User: The site on this target, an EthD family reductase, mixes greasy and aromatic side chains with charged ones, across helices and strands. How can a binder cover the nonpolar surface while accommodating the charges? My starting point is a 94-residue minibinder.

Target: MYRLVAAYNHPEDPEKFLEHYRNVHSKLALKQQGIRNYEWGVCSTPDGSTPPHFLVAVCDWDSKEAMLADMASPEGQQGAADLENFAQAGVSFDFYEITKDI

Starting binder: DKELIRNLESLIEILEGYSARLFFLYYRKEIDDVFREIAEKLGMTPEEVAEAYFGEAPKPGEGVSSVMEKMASTPEGKKEVIRRMKALLERLRQ

Predicted structure:
């Protein structure tokens, strides 16, 4: 199982970011045929301080090969192109093979 | 073999559809992993593959992706990187 964690920096307009993410970007991401799990949330901290990132999305594939195939597909390229529409503050991608201890 | 070829095909398609900046920003580790496997298949080092296919060896501590990124800094350079990746793909299919 291969995972992407996308960590979005704090946007200038959080409401506009969330409106676009919820209504447009997440729907584009779900068109990818190899995705096995897709989840996201707005970040917080235990003490209420500003977290390092605004929103984190997590996406799973069966393998690195399946992930790269989706990213290469028209659906994946459309999703990547959409980042310009809402993620102007930046996003980081971390990919890894999942190790399960339970 | 089949998985390596498919991964290189996928990287070529990603670079064709993405800007070179985003390609190297997001996929640097995956690029370097794929080219390390290619080098092993060809009986070469990653540095030798970079020199043979992209015209120079990377600096110490850098991977094949750094040489590719330098070449791809212009639109014409991006097209050239794609051509060279496709040439390597054809070599692997033989």
């Amino acid at each position: 199982m291969y995972r992407l964690v996308a960590a979005y920096n704090h946007p200038e307009d959080p409401e506009k970011f969330l409106e676009h993410y919820r209504n447009v970007h997440s729907k584009l991401a779900l068109k990818q045929q190899g995705i096995r799990n897709y989840e996201w949330g707005v970040c917080s901290t235990p003490d209420g301080s500003t977290p390092p990132h605004f929103l984190v999305a997590v996406c799973d594939w069966d393998s690195k090969e399946a992930m790269l195939a989706d990213m290469a597909s028209p659906e994946g390229q459309q999703g990547a192109a959409d980042l310009e529409n809402f993620a102007q503050a930046g996003v980081s991608f971390d990919f890894y093979e999942i190790t399960k201890d339970i | 073999d089949k998985e390596l070829i498919r991964n290189l095909e996928s990287l070529i398609e990603i670079l064709e559809g993405y800007s070179a900046r985003l390609f190297f920003l997001y996929y640097r580790k995956e690029i370097d992993d794929v080219f390390r496997e290619i080098a092993e298949k060809l009986g070469m080092t990653p540095e030798e593959v970079a020199e043979a296919y992209f015209g120079e060896a990377p600096k110490p501590g850098e991977g094949v992706s750094s040489v590719m990124e330098k070449m791809a800094s212009t639109p014409e350079g991006k097209k050239e990187v794609i051509r060279r990746m496709k040439a390597l793909l054809e070599r692997l299919r033989q």

Advisor: The binder's first helix lies against the target's helical surface, around L68 and A72, while its second reaches the target's strand residues F93 and F95. Every structure and binding effect here is a computed prediction, not a measurement.

User: In the first trial, what's the likely effect of S to L at binder position 10?

Advisor: Likely a loss in binding. On the first helix, serine rests against the target's L68, and leucine reaches A69 as well. Elsewhere, binder E3 leaves target E65, and binder E13 loses a backbone hydrogen bond to target Q77. The extra bulk may shift the helix in this design.

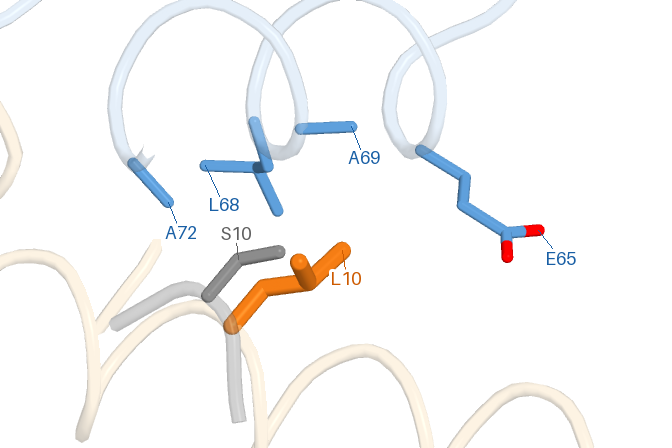
S to L at position 10, with the old side chain gray, the new one orange, and target E65, L68, A69 and A72 blue. These views use one predicted model apiece and draw its polar contacts as dashes; the text counts only contacts that most of the models share.

User: Does E to Y at position 13 weaken the interaction?

Advisor: Yes, it is predicted to weaken it greatly. This first-helix glutamate touches the target's A72, besides bonding to Q77. The tyrosine variant cannot be placed reliably, so its contacts are unknown. A broad ring may simply fit poorly here.

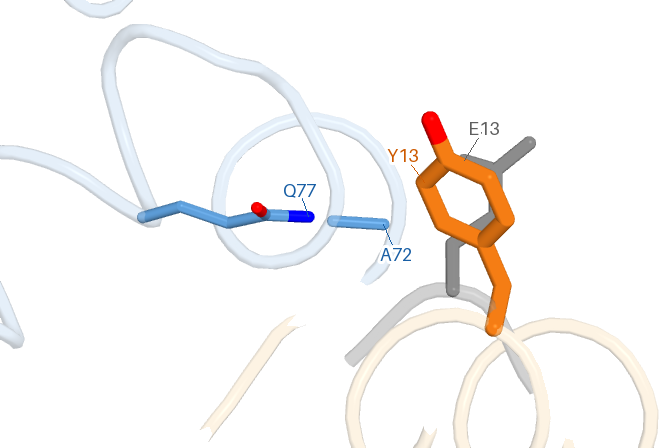
E to Y at position 13, with target A72 and Q77.

User: What's I to A at position 14 likely to do to binding?

Advisor: Likely diminish it sharply. From the first helix, isoleucine covers the target's nonpolar M71 and A72. With alanine, no dependable bound arrangement emerges. A lone methyl group is probably too small to shield that patch from water.

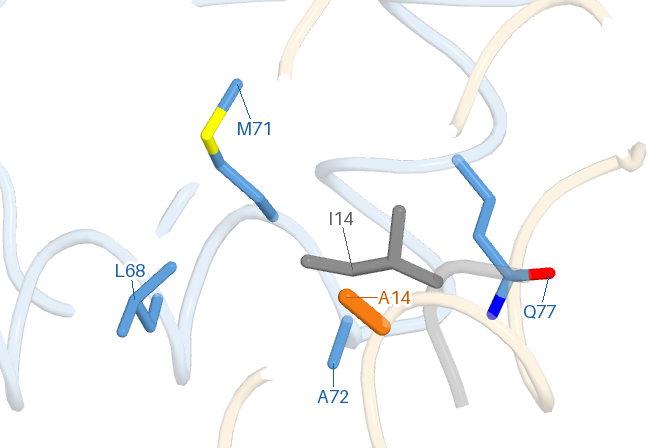
I to A at position 14, with target L68, M71, A72 and Q77.

User: Characterise the binding outcome of Y to H at position 26.

Advisor: Severely impaired binding is predicted. This second-helix tyrosine lies against the target's L83, V91 and F93. The variant's placement is uncertain, but histidine is more polar, which plausibly suits those greasy neighbours badly.

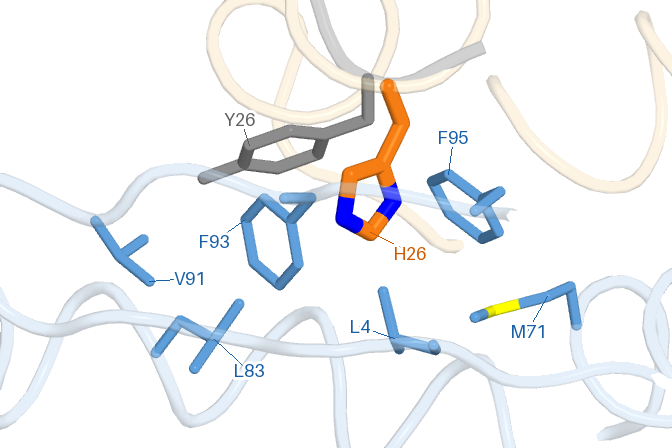
Y to H at position 26, with target M71, L83, V91, F93 and F95.

User: What's the likely effect of E to D at position 30?

Advisor: Likely a large loss in binding. On the second helix, glutamate hydrogen-bonds to the target's Y2 and leans on its F95. Aspartate is a methylene shorter and may offer that ring too little nonpolar surface, though the modelled complex is too uncertain to tell. The starting sequence remains the best design so far.

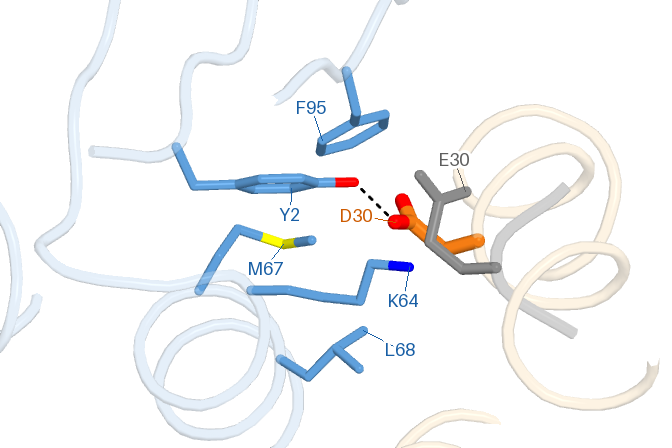
E to D at position 30, with target Y2, K64, M67 and F95.

User: Does Y to L at position 27 weaken the interaction?

Advisor: No, the predicted interaction tightens. On the second helix, leucine keeps tyrosine's contacts with target M71 and F95 and adds L68, suggesting that a compact hydrocarbon fits better. In the binder's loop, Y18 gains contact with target M71 and a hydrogen bond to the backbone of target G76. Binder E13 loses its bond to target Q77, and binder Y26 leaves target V91. The edit is carried forward.

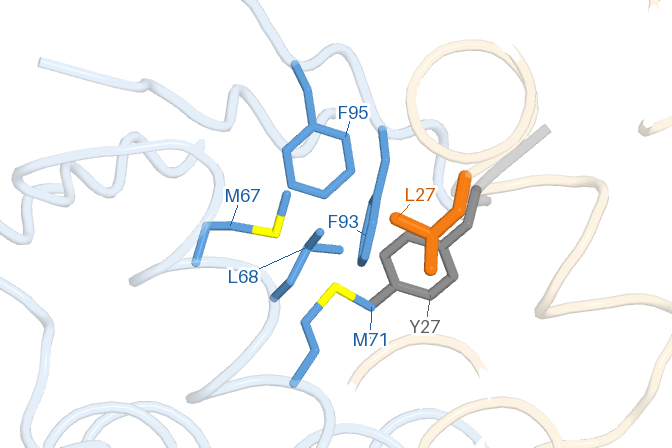
Y to L at position 27, with target M67, L68, M71 and F95.

User: With L27 in the binder, what's E to D at position 30 likely to do?

Advisor: Likely diminish binding greatly again, so glutamate stays. Aspartate keeps the hydrogen bond to target Y2 and adds a salt bridge to K64, but no longer touches F95. The polar contacts apparently cannot make up for uncovering that ring.

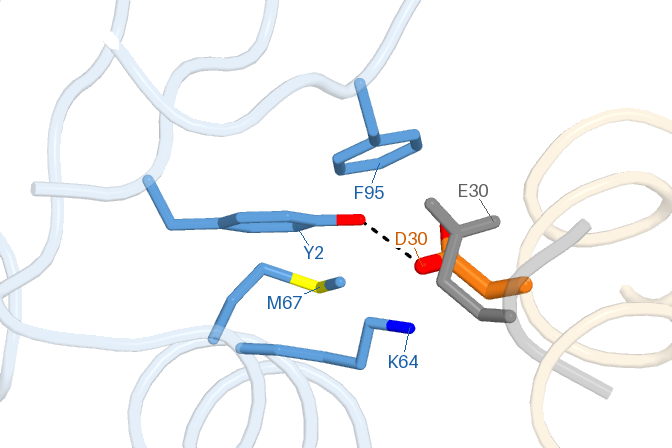
E to D at position 30, with target Y2, K64, M67 and F95.

User: Characterise the binding outcome of Y to I at position 26.

Advisor: Greatly improved binding is predicted. In the best design so far, tyrosine touches only the target's F93, whereas isoleucine meets M71, F93 and F95. Its branched, wholly nonpolar side chain may let the helix settle more snugly. Consistent with that, binder R21 gains a salt bridge to target E84, and binder E30 gains one to target K64 and packs against target Y2. The edit is kept alongside L27.

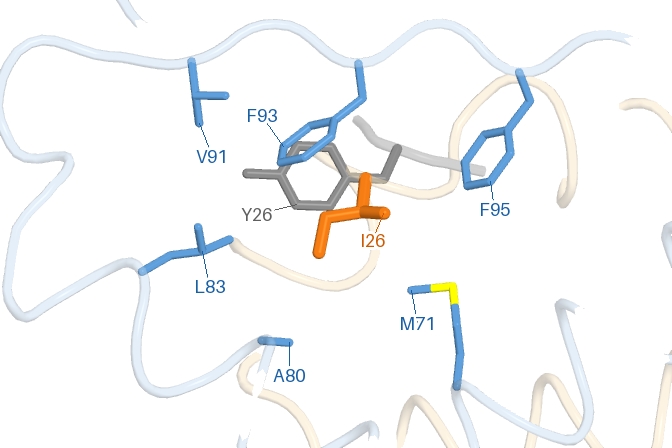
Y to I at position 26, with target M71, L83, F93 and F95.

User: What's the likely effect of E to P at position 30?

Advisor: Likely a gain in binding. Proline gives up glutamate's links to target Y2 and K64 but stays against M67 and F95, so nonpolar contact seems to be what matters here. Proline often bends a helix, and other contacts do shift. Binder N7, L11 and I26 gain target E65, L68 and A80, respectively. Binder I26 and L27 leave target M71, and binder D33 loses its salt bridge to target K64. P30 joins the best design so far.

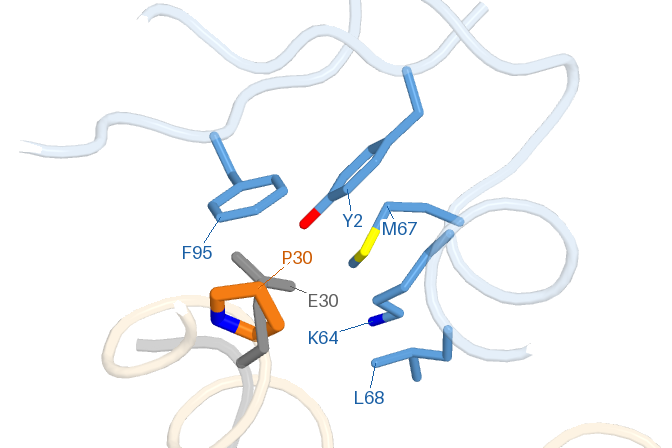
E to P at position 30, with target Y2, K64, M67 and F95.

User: Does I to R at position 14 weaken the interaction?

Advisor: Yes, a much weaker interaction is expected. Isoleucine now covers target L68, M71 and A72. Arginine trades L68 for Q77 and hydrogen-bonds to the M71 backbone. Meanwhile, binder Y18 loses its hold on target M71 and G76, and binder N7 leaves target E65. A long, charged side chain probably disrupts this nonpolar patch and the adjoining loop.

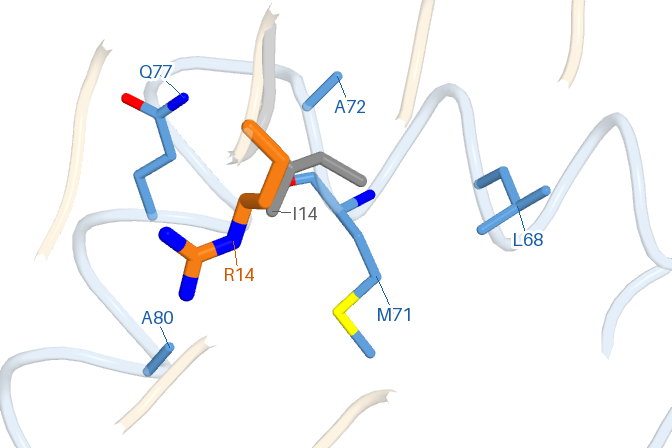
I to R at position 14, with target L68, M71, A72 and Q77.

User: What's S to L at position 10 likely to do to the best design so far?

Advisor: Likely nothing much, so serine stays. Leucine again touches target A69 as well as L68, while binder E3 leaves target E65, and binder R6 and R21 lose their salt bridges to target E65 and E84. The contacts don't explain why the edit costs less in this design.

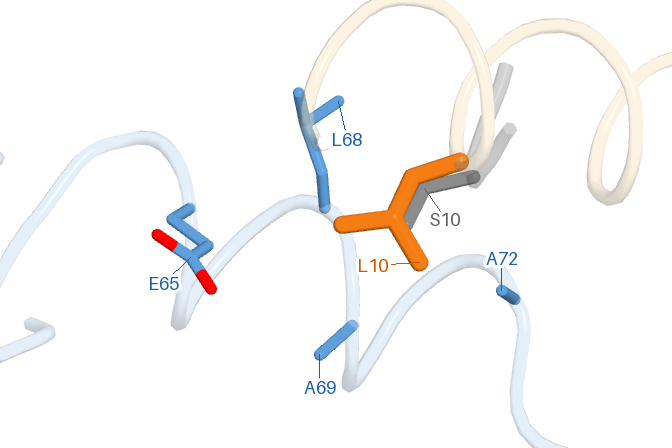
S to L at position 10, with target E65, L68, A69 and A72.

User: Characterise the binding outcome of E to Q at position 13.

Advisor: Essentially unchanged binding is predicted. Glutamine keeps the contact with target A72 and adds a hydrogen bond to its backbone. Given the tyrosine trial, shape seems to matter more here than charge. Glutamate stays.

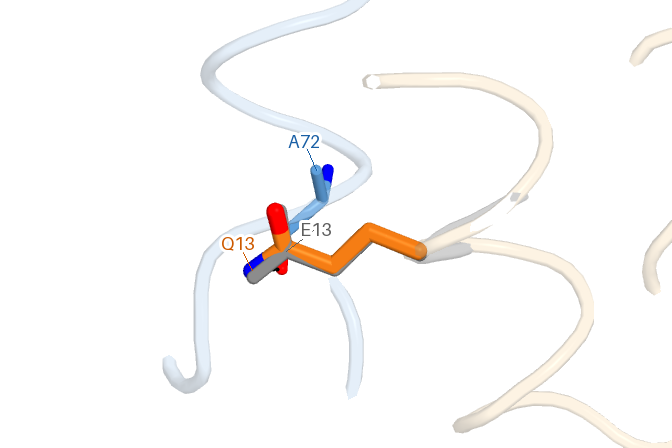
E to Q at position 13, with target A72.

User: What's the likely effect of S to A at position 10?

Advisor: Likely no real change. Both small residues touch the target's L68, suggesting that serine's hydroxyl contributes little. The edit is not kept.

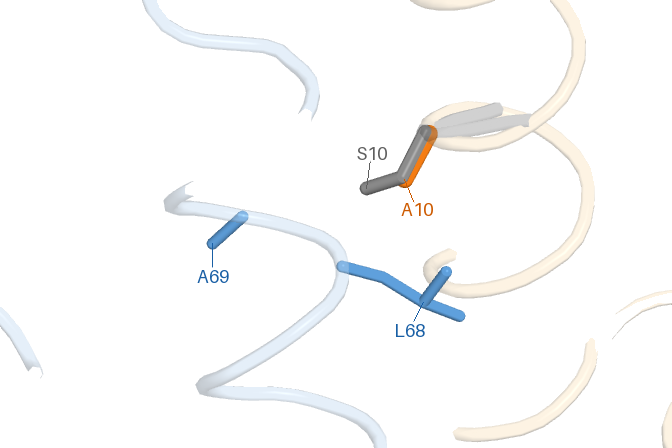
S to A at position 10, with target L68 and A69.

User: Does K to I at position 29 weaken the interaction?

Advisor: No, the modelled interaction is essentially unaffected. On the second helix, isoleucine keeps lysine's contact with target F95 and adds D94, but binder I26 slips off that ring. The changes may cancel, and lysine stays.

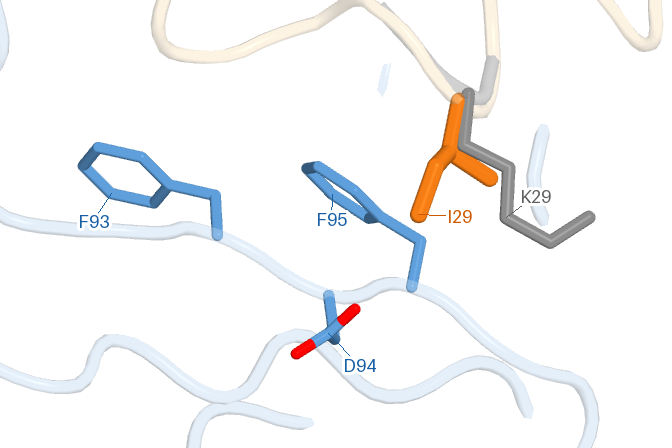
K to I at position 29, with target F93, D94 and F95.

User: What's R to H at position 21 likely to do to binding?

Advisor: Likely nothing. This second-helix arginine pairs with target E84, while histidine makes no lasting contact with the target. Salt bridges often add little when water competes for the charges, which may apply here. Arginine stays.

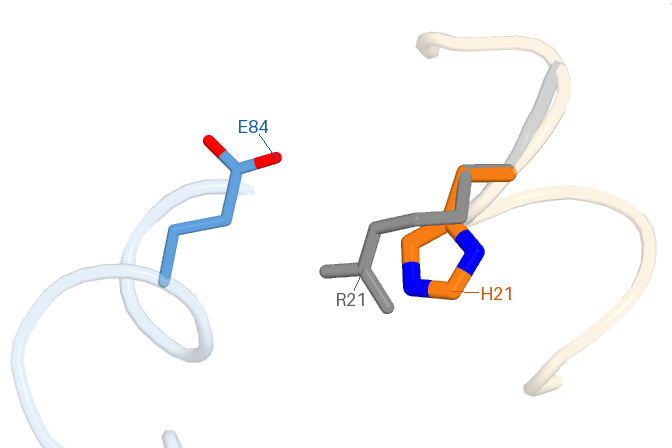
R to H at position 21, with target E84.

User: Characterise the binding outcome of E to R at position 3.

Advisor: Binding is expected to stay about the same. Near the start of the first helix, glutamate sits against the target's like-charged E65. Arginine keeps the contact and forms a salt bridge, but water may screen either pairing. The edit is not kept.

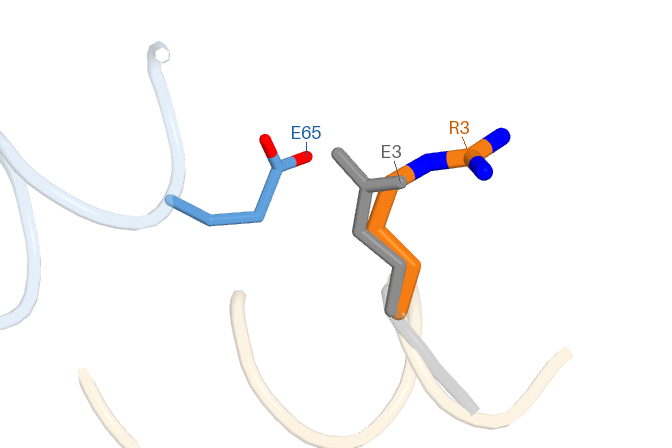
E to R at position 3, with target E65.

User: Which design is best overall?

Advisor: The one with Y to I at position 26, Y to L at position 27 and E to P at position 30. It is predicted to bind far better than the start, with a confidently modelled interface.

Its sequence: DKELIRNLESLIEILEGYSARLFFLILRKPIDDVFREIAEKLGMTPEEVAEAYFGEAPKPGEGVSSVMEKMASTPEGKKEVIRRMKALLERLRQ

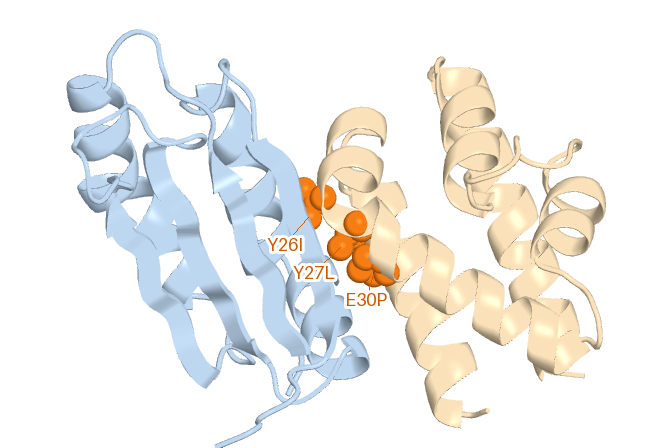
The whole final complex, with the target pale blue, the binder pale orange, and side chains that differ from the start as orange spheres.

User: So what does this target want from a binder?

Advisor: The predictions favor compact nonpolar side chains at binder positions 14, 26, 27 and 30. Binder I14 covers target L68, M71 and A72, and binder I26 meets target A80, L83, F93 and F95. Binder L27 and P30 both rest on target M67 and F95. Binder Y18 adds hydrogen bonds to the target's backbone, though no trial tests it directly.

Charge appears to matter little at binder positions 3, 13 and 21, and a small residue suffices at position 10, where leucine is neutral at best. The predictions argue against alanine or arginine at position 14, tyrosine at 13, histidine at 26 and aspartate at 30. Above all, they favor keeping the target's nonpolar surface covered over trading that coverage for a hydrogen bond or salt bridge.